Engineer: What surface of the target does the binder cover? The target is a helix-turn-helix domain-containing protein from Ktedonobacterales, and the binder is an antibody Fv.

Target: MPATETAKGDAPPIRMLLTMRQVAQALSLSLRFANTLVLTGQIRSVKIGRSRRVWVADLQAFVERQAELS

Starting Fv: VH: QVQLVQSGAEVKKPGSSVKVSCKASGGTSSNLNISWVRQAPGQGLEWMGWIISFNGRINYAQKFQGRVIITADESSNTAYMELNSLKSEDTAVYYCAKLKLFLDIEVGRITGLTMAIWGQGTMVTVSS VL: DIVLTQTPLSLPVSLGDQASISCRSSQSLLLSDGNNVLHWYLQKPGQSPKLLIYKASNRHSGVPDRFSGSGSGTDFTLKISRVEAEDLGVYFCSQGFIDKPTTFGAGTKLELK

The predicted pose of the binder on its target:
Amino acid sequence: MPATETAKGDAPPIRMLLTMRQVAQALSLSLRFANTLVLTGQIRSVKIGRSRRVWVADLQAFVERQAELS
Amino acid sequence: QVQLVQSGAEVKKPGSSVKVSCKASGGTSSNLNISWVRQAPGQGLEWMGWIISFNGRINYAQKFQGRVIITADESSNTAYMELNSLKSEDTAVYYCAKLKLFLDIEVGRITGLTMAIWGQGTMVTVSS
Amino acid sequence: DIVLTQTPLSLPVSLGDQASISCRSSQSLLLSDGNNVLHWYLQKPGQSPKLLIYKASNRHSGVPDRFSGSGSGTDFTLKISRVEAEDLGVYFCSQGFIDKPTTFGAGTKLELK
Repeated sequence: MPATETAKGDAPPIRMLLTMRQVAQALSLSLRFANTLVLTGQIRSVKIGRSRRVWVADLQAFVERQAELS
Repeated sequence: QVQLVQSGAEVKKPGSSVKVSCKASGGTSSNLNISWVRQAPGQGLEWMGWIISFNGRINYAQKFQGRVIITADESSNTAYMELNSLKSEDTAVYYCAKLKLFLDIEVGRITGLTMAIWGQGTMVTVSS
Repeated sequence: DIVLTQTPLSLPVSLGDQASISCRSSQSLLLSDGNNVLHWYLQKPGQSPKLLIYKASNRHSGVPDRFSGSGSGTDFTLKISRVEAEDLGVYFCSQGFIDKPTTFGAGTKLELK
């Protein structure tokens, strides 16, 4: 089985995790209100250690839901 | 499905004010992201301003700055547009529209918008 | 303010024709992520405008696939592959930068010959 592989030095930022401060900035909210959206389940989050993070895809889904309904 | 139902037609005298309501029904309770656009008879579309209720941001078109007040009442799922000091050239159909917002993933902020769902329109006639 | 110029202003067609509407912007509508904040609306006679295409090429929910949008930067096109009676009305392009005043083209009236 040939195992020839070309090295890649470029890695696109596909699955980024955001801090709650970055979420607040993206939505033009205070940190307190951004945390409220997460704690009420409007934005899905994950815990990594003691930190709460939000996948960029989940932030995108929240923004998209603002025009549509579920 | 979301529907935007606007208040009924109004006839006003010059110098008076009008307040048009826009009730969202069938939708989510806390995201009144509403733009206001008017259309004078036989004319095109003119943006007046918007409110994004989840972050409290309001933006007014410069032409209407100082005369227009846009508000949202999340408890009633209703947005309002008040236009003061009416003139005959304010005669138009006034539309509310629910915004669709676009996140730019690379810069991590909302950068764009479009008007995804429109109300039925409210005719405001200003005449002596 | 960003000026949007639509051509033609009136477009007479027969049912089943292809139709093409142009929108030119006074400034680039291209964002850093490669998206264009250019949108198309249809206003049928006696009705409110309705969203057709957002971000130059994305069809809004429920819009038939005979509608397509293309272009980037300053030049944009809306195409209708086979015009139906329900497609008649006035087409507006619009730009929607969040931090700039929203502006609209003057409209293109699609009407029967």

Analyst: The surface in question spans helices and adjoining loops, mixing hydrophobic and polar side chains. Every structure and binding effect here is computed rather than measured. H: and L: mark the binder's heavy and light chains, target residues have no prefix, and numbering is sequential along each chain. Each variant is compared with the baseline, the best design so far.

Engineer: What does H:N55D/H:L99M/H:G108T do?

Analyst: Predicted binding is reduced. It adds negative charge to CDR-H2 and alters CDR-H3, but neither it nor the starting Fv has a reliable placement on the target, so contacts cannot explain why.

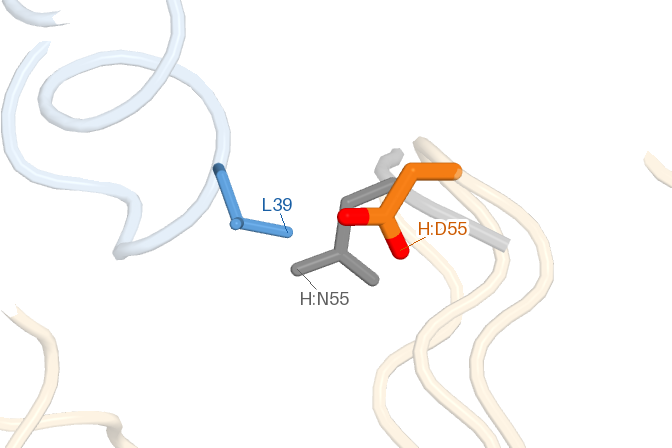
H:N55D near Leu39, with the old binder overlaid on the new pose, the old side chain gray, the new orange and the target blue. Dashes in these pictures mark polar contacts in a single prediction; the text follows the consensus of the predictions, so the two can differ.

Engineer: And H:N33L/H:G108V?

Analyst: It comes out far ahead in the prediction and becomes the baseline. A defined pose emerges, with H:Leu33 in CDR-H1 against Gln66 and H:Val108 in CDR-H3 against Leu18. Added hydrophobic surface plausibly anchors the loops, though neither mutation can be credited alone.

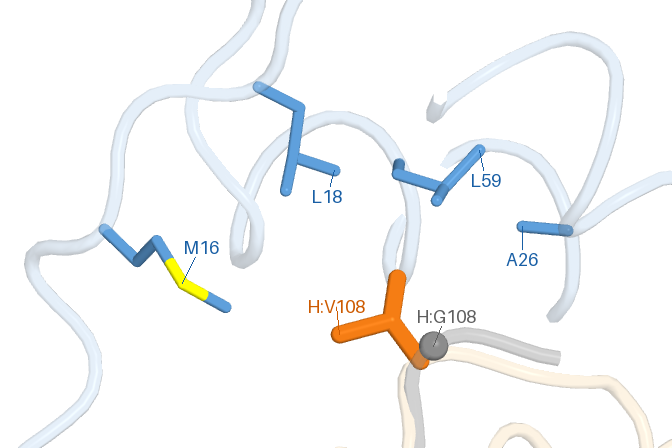
H:G108V with Met16, Leu18, Ala26 and Leu59.

Engineer: What about H:T28I/H:N55R?

Analyst: Predicted affinity increases, and both carry forward. In CDR-H1, H:Thr28 hydrogen-bonds to Glu68; isoleucine bonds to it backbone to backbone and lies against Arg65, Glu68 and Ser70. H:Arg55, like the asparagine, bonds to the Leu27 backbone and touches Leu29. The visible gain is around H:Ile28, but either mutation could contribute.

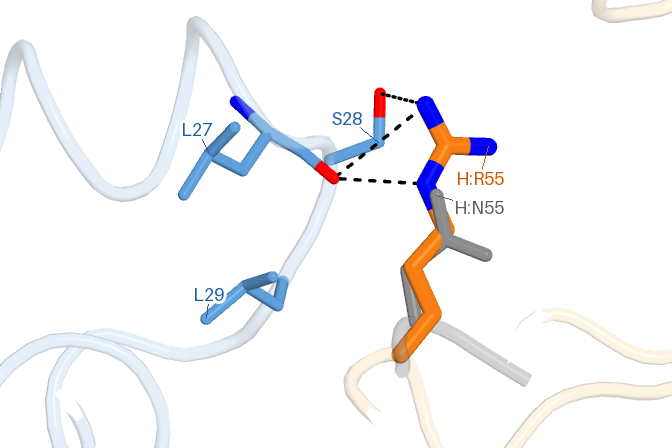
H:N55R beside Leu27, Ser28 and Leu29.

Engineer: How does H:N31R/H:R55N/H:V108F fare?

Analyst: It is predicted to weaken binding sharply, and the pose becomes uncertain. Arginine may disrupt the hydrogen bonds from H:Asn31 in CDR-H1 to Gln42 and Gln66, and phenylalanine may be too bulky beside Leu18.

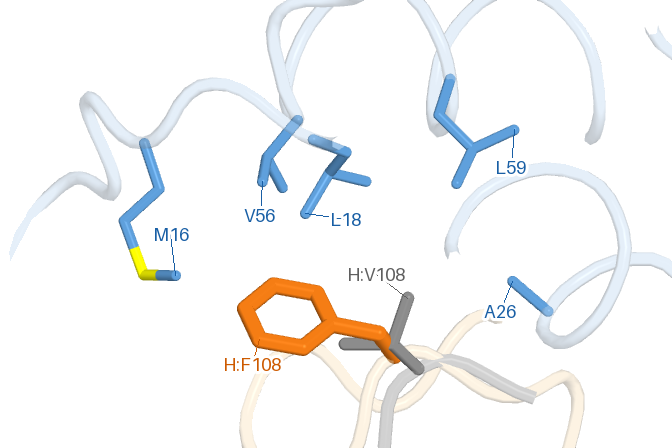
H:V108F among Met16, Leu18, Ala26, Val56 and Leu59.

Engineer: And H:L103F/H:M115L, in CDR-H3?

Analyst: Predicted binding is essentially unchanged, so the baseline stays. H:Phe103 keeps leucine's contacts with Leu59 and Gln60 and adds Val63, while H:Lys98 loses contact with Ala67. Neither residue at H:115 steadily engages the target.

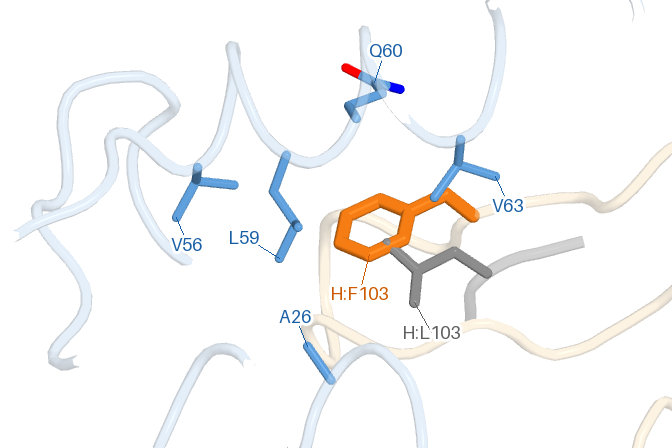
H:L103F facing Leu59, Gln60 and Val63.

Engineer: What happens with H:F54Y/H:R55M/H:I110P?

Analyst: Predicted affinity decreases steeply, leaving no dependable pose. In CDR-H2, H:Phe54 nestles among Leu27, Leu37, Phe62 and Gln66, where a hydroxyl may be costly to bury. Methionine lacks arginine's side-chain donors, and proline could disrupt the backbone hydrogen bond between CDR-H3's H:Ile110 and Ala26.

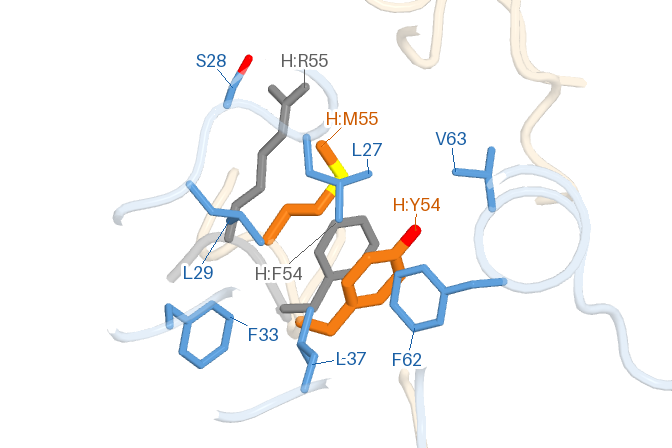
H:F54Y/H:R55M with Leu27, Leu29, Leu37 and Phe62.

Engineer: What about H:L103F/H:I105P/H:M115L?

Analyst: Predicted binding is improved, and all three join the baseline. H:Ile105 only grazes Val56, whereas proline rests against Gln60. Since the other two mutations are neutral as a pair, proline makes the difference in this background, perhaps also by stiffening CDR-H3.

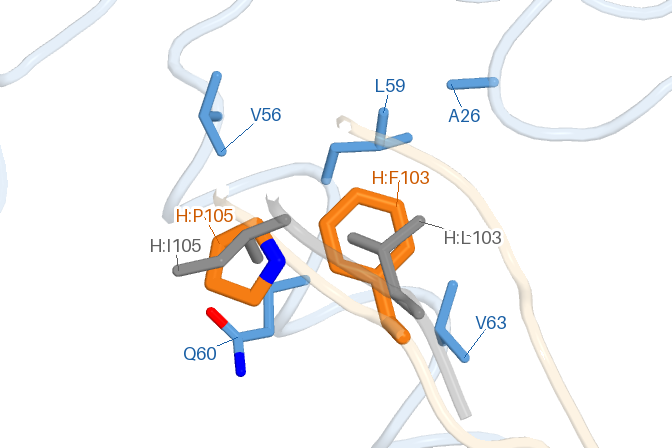
H:L103F/H:I105P near Val56, Leu59, Gln60 and Val63.

Engineer: And H:L33F/H:P105G/H:I110L?

Analyst: It falls far behind in the prediction and cannot be placed reliably. Phenylalanine may crowd Gln66, glycine may loosen the loop, and leucine may fit Leu27 and Val63 less well than isoleucine does.

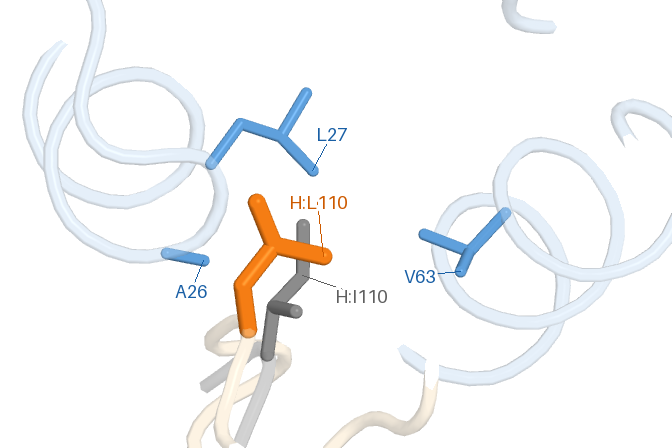
H:I110L overlaid on the baseline pose, with Ala26, Leu27 and Val63.

Engineer: What does H:S29Y/H:R55N do?

Analyst: Predicted binding is greatly reduced. In CDR-H1, H:Ser29 hydrogen-bonds to Gln66; tyrosine instead leans on Glu68, which H:Ile28 no longer holds, suggesting that the ring displaces its neighbour. H:Asn55 still touches Leu29 but loses the bond to Leu27.

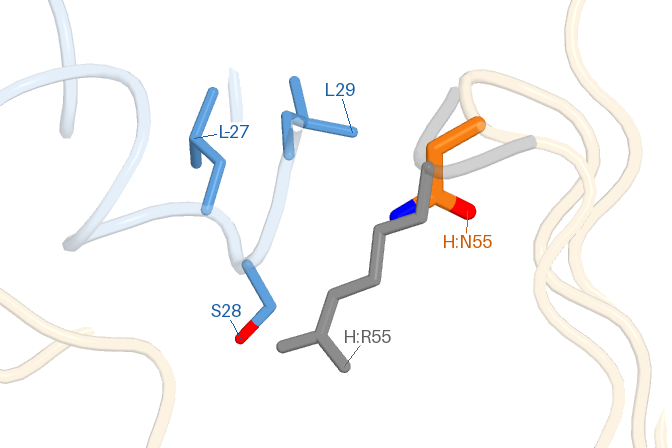
H:R55N beside Leu27, Ser28 and Leu29.

Engineer: How about H:G27M/H:G56H/H:K98R?

Analyst: This is predicted to strengthen binding and becomes the baseline. H:His56 in CDR-H2 settles against Phe33, which glycine only brushes. H:Arg98 in CDR-H3 retains lysine's hydrogen bond to the Gln66 backbone, and H:Met27 in CDR-H1 merely skims Glu68 and Ser70. The ring contact is a plausible cause, though it is not isolated.

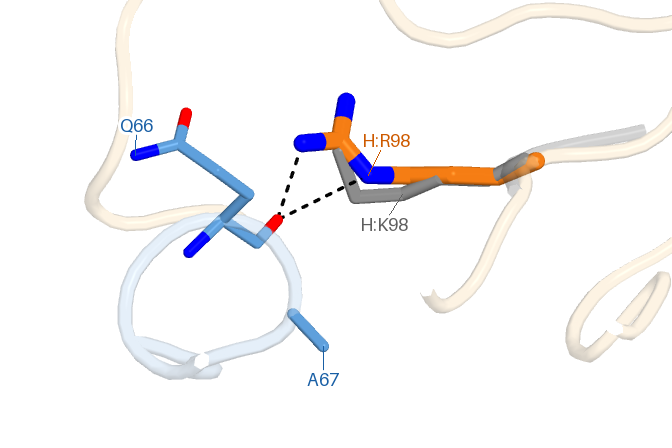
H:K98R with Gln66 and Ala67.

Engineer: And H:F54W/H:I110A?

Analyst: Predicted affinity decreases sharply, and the pose is unresolved. Tryptophan may overfill the space by Leu37 and Phe62, while alanine removes most of the side chain that meets Leu27 and Val63.

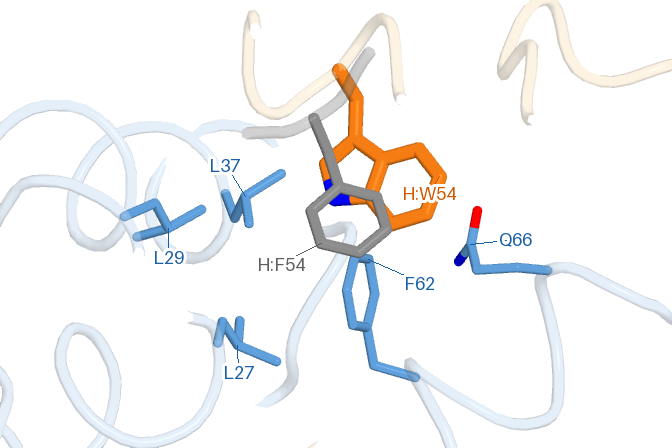
H:F54W overlaid on the baseline pose, near Leu37, Phe62 and Gln66.

Engineer: What about H:M27Y/H:N31Y/H:R57Q?

Analyst: It comes out about level in the prediction and is not kept. H:Tyr27 gains contact with Ala67 and Leu69, but framework H:Val2 loses Leu69. H:Tyr31 trades hydrogen bonds to Gln42 and Gln66 for packing against Leu37, Gln42 and Phe62. H:57 in CDR-H2 grazes Ser28 either way. Gains and losses may cancel.

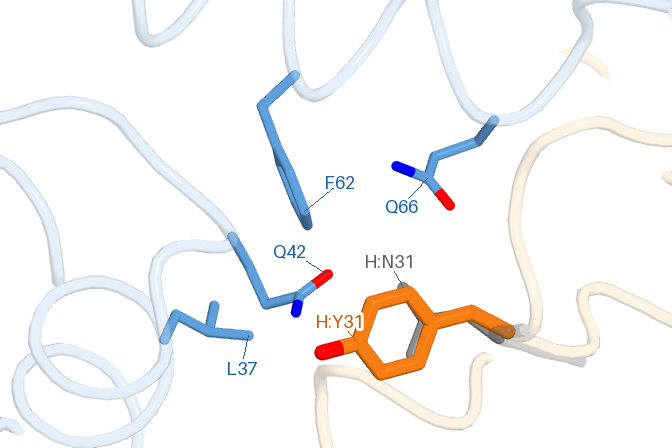
H:N31Y among Leu37, Gln42, Phe62 and Gln66.

Engineer: How does H:R98Y/H:I110K fare?

Analyst: It is predicted to weaken binding greatly, with no trustworthy placement. Lysine brings charge to hydrophobic Leu27 and Val63, and tyrosine may not reproduce arginine's bond to the Gln66 backbone.

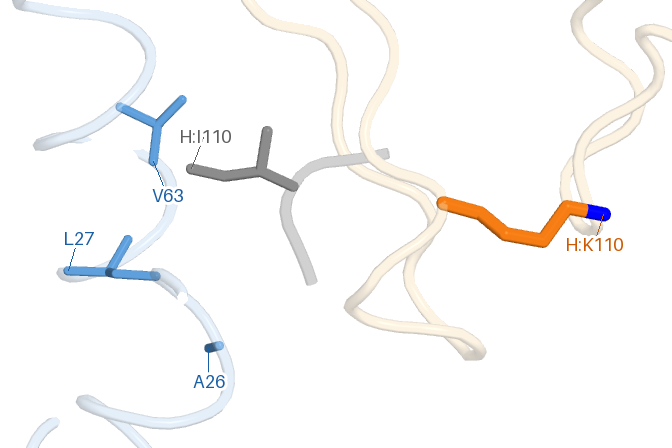
H:I110K overlaid on the baseline pose, with Ala26, Leu27 and Val63.

Engineer: And H:R55N/H:H56G?

Analyst: Predicted binding is much reduced. Asparagine keeps the bond to Leu27 and touches Leu29, but glycine loses Phe33. That points toward the histidine ring mattering, without excluding a role for arginine.

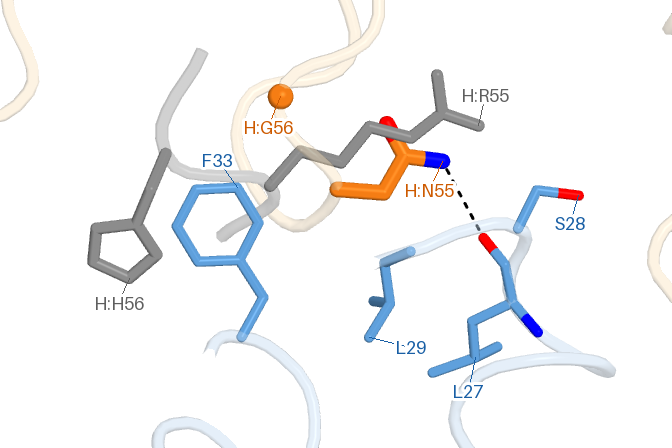
H:R55N/H:H56G with Leu27, Ser28, Leu29 and Phe33.

Engineer: What happens with H:H56F/H:L101A?

Analyst: It lands far behind in the prediction, without a settled pose. Phenylalanine could in principle meet Phe33 as histidine does, and H:Leu101 in CDR-H3 only brushes Val63, so the contacts do not explain this.

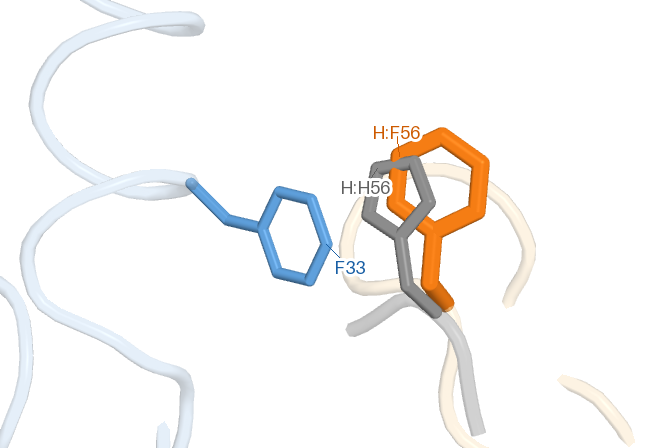
H:H56F overlaid on the baseline pose, beside Phe33.

Engineer: What about H:S29L/H:F54W/H:H56W?

Analyst: Predicted affinity decreases greatly. H:Leu29 loses serine's hold on Gln66, H:Trp56 loses Phe33, and H:Trp54 keeps Phe62 but exchanges Leu37 and Gln66 for the target's Leu29. CDR-H1's backbone bonds to Glu68 and Ser70 also vanish. The added bulk probably prevents a close fit.

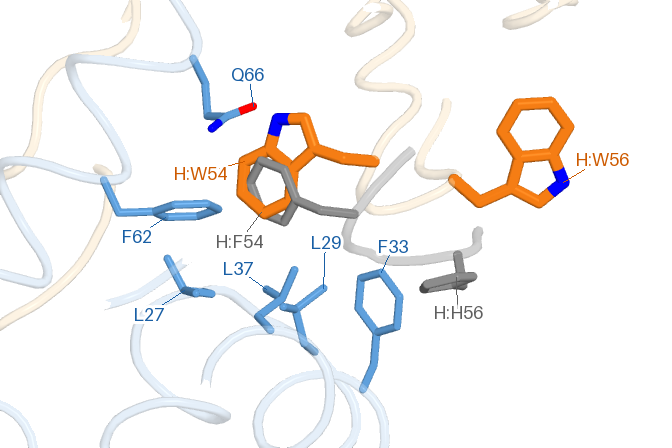
H:F54W/H:H56W near Leu29, Phe33, Leu37 and Phe62.

Engineer: And H:I28T/H:R55N/H:V108E?

Analyst: Predicted binding is sharply reduced, and the placement becomes unreliable. The first two mutations undo an earlier gain, and glutamate puts a charge where valine meets Leu18, which is probably unfavorable.

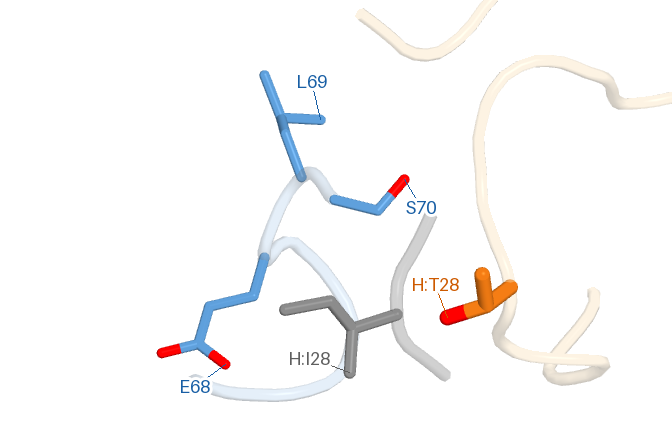
H:I28T overlaid on the baseline pose, with Glu68, Leu69 and Ser70.

Engineer: What does H:L33S/H:F103L do?

Analyst: It comes out far behind in the prediction. H:Ser33 loses leucine's contact with Gln66, and CDR-H1's backbone bonds to Glu68 and Ser70 disappear. H:Leu103 keeps phenylalanine's partners and adds a backbone hydrogen bond to Gln60, so serine is the likelier cause.

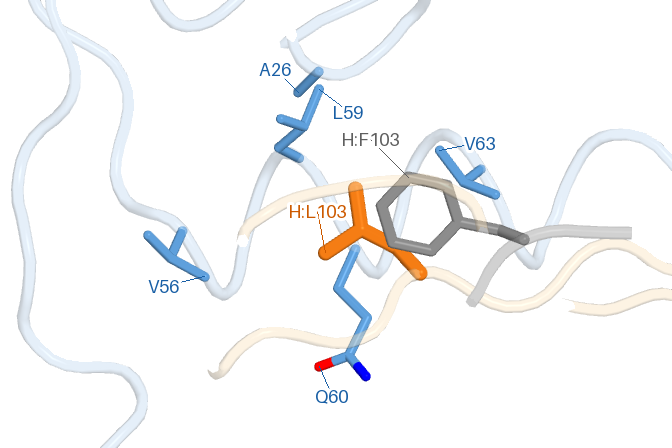
H:F103L facing Leu59, Gln60 and Val63.

Engineer: Which design is best overall?

Analyst: The baseline reached with H:G27M/H:G56H/H:K98R, which also carries H:T28I/H:N33L/H:N55R/H:L103F/H:I105P/H:G108V/H:M115L. Its predicted binding is far better than the start's, and its interface is modelled with confidence.

Final Fv: VH: QVQLVQSGAEVKKPGSSVKVSCKASGMISSNLLISWVRQAPGQGLEWMGWIISFRHRINYAQKFQGRVIITADESSNTAYMELNSLKSEDTAVYYCARLKLFFDPEVVRITGLTLAIWGQGTMVTVSS VL: DIVLTQTPLSLPVSLGDQASISCRSSQSLLLSDGNNVLHWYLQKPGQSPKLLIYKASNRHSGVPDRFSGSGSGTDFTLKISRVEAEDLGVYFCSQGFIDKPTTFGAGTKLELK

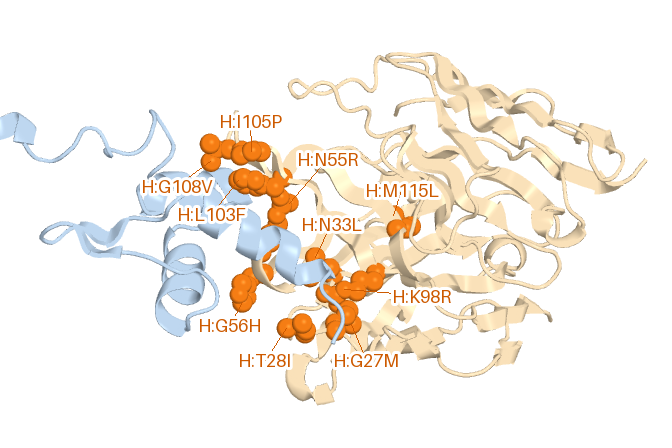
The final complex, with the target pale blue, the binder pale orange and side chains that differ from the start as orange spheres.

Engineer: What does this target want from a binder?

Analyst: The predictions favor closely fitted hydrophobic contacts plus hydrogen bonds to the target's backbone, all from the heavy chain. In CDR-H1, that means H:Ile28 along Glu68 to Ser70, with small, polar H:Ser29 and aliphatic H:Leu33 at Gln66. In CDR-H2, it means H:Phe54 against Leu37 and Phe62, a long donor, H:Arg55, at the Leu27 backbone, and the H:His56 ring on Phe33. In CDR-H3, they favor H:Arg98 at the Gln66 backbone, a hydrophobic H:103 by Leu59, H:Pro105 at Gln60, and branched hydrophobic side chains, H:Val108 on Leu18 and H:Ile110 on Leu27 and Val63.

They disfavor charge at H:108 or H:110, other replacements of H:Ile110, extra bulk at H:29, H:33, H:54, H:56 or H:108, and shrinking H:33, H:55 or H:56. Because the mutations come in groups, most of these single-position preferences remain inferences.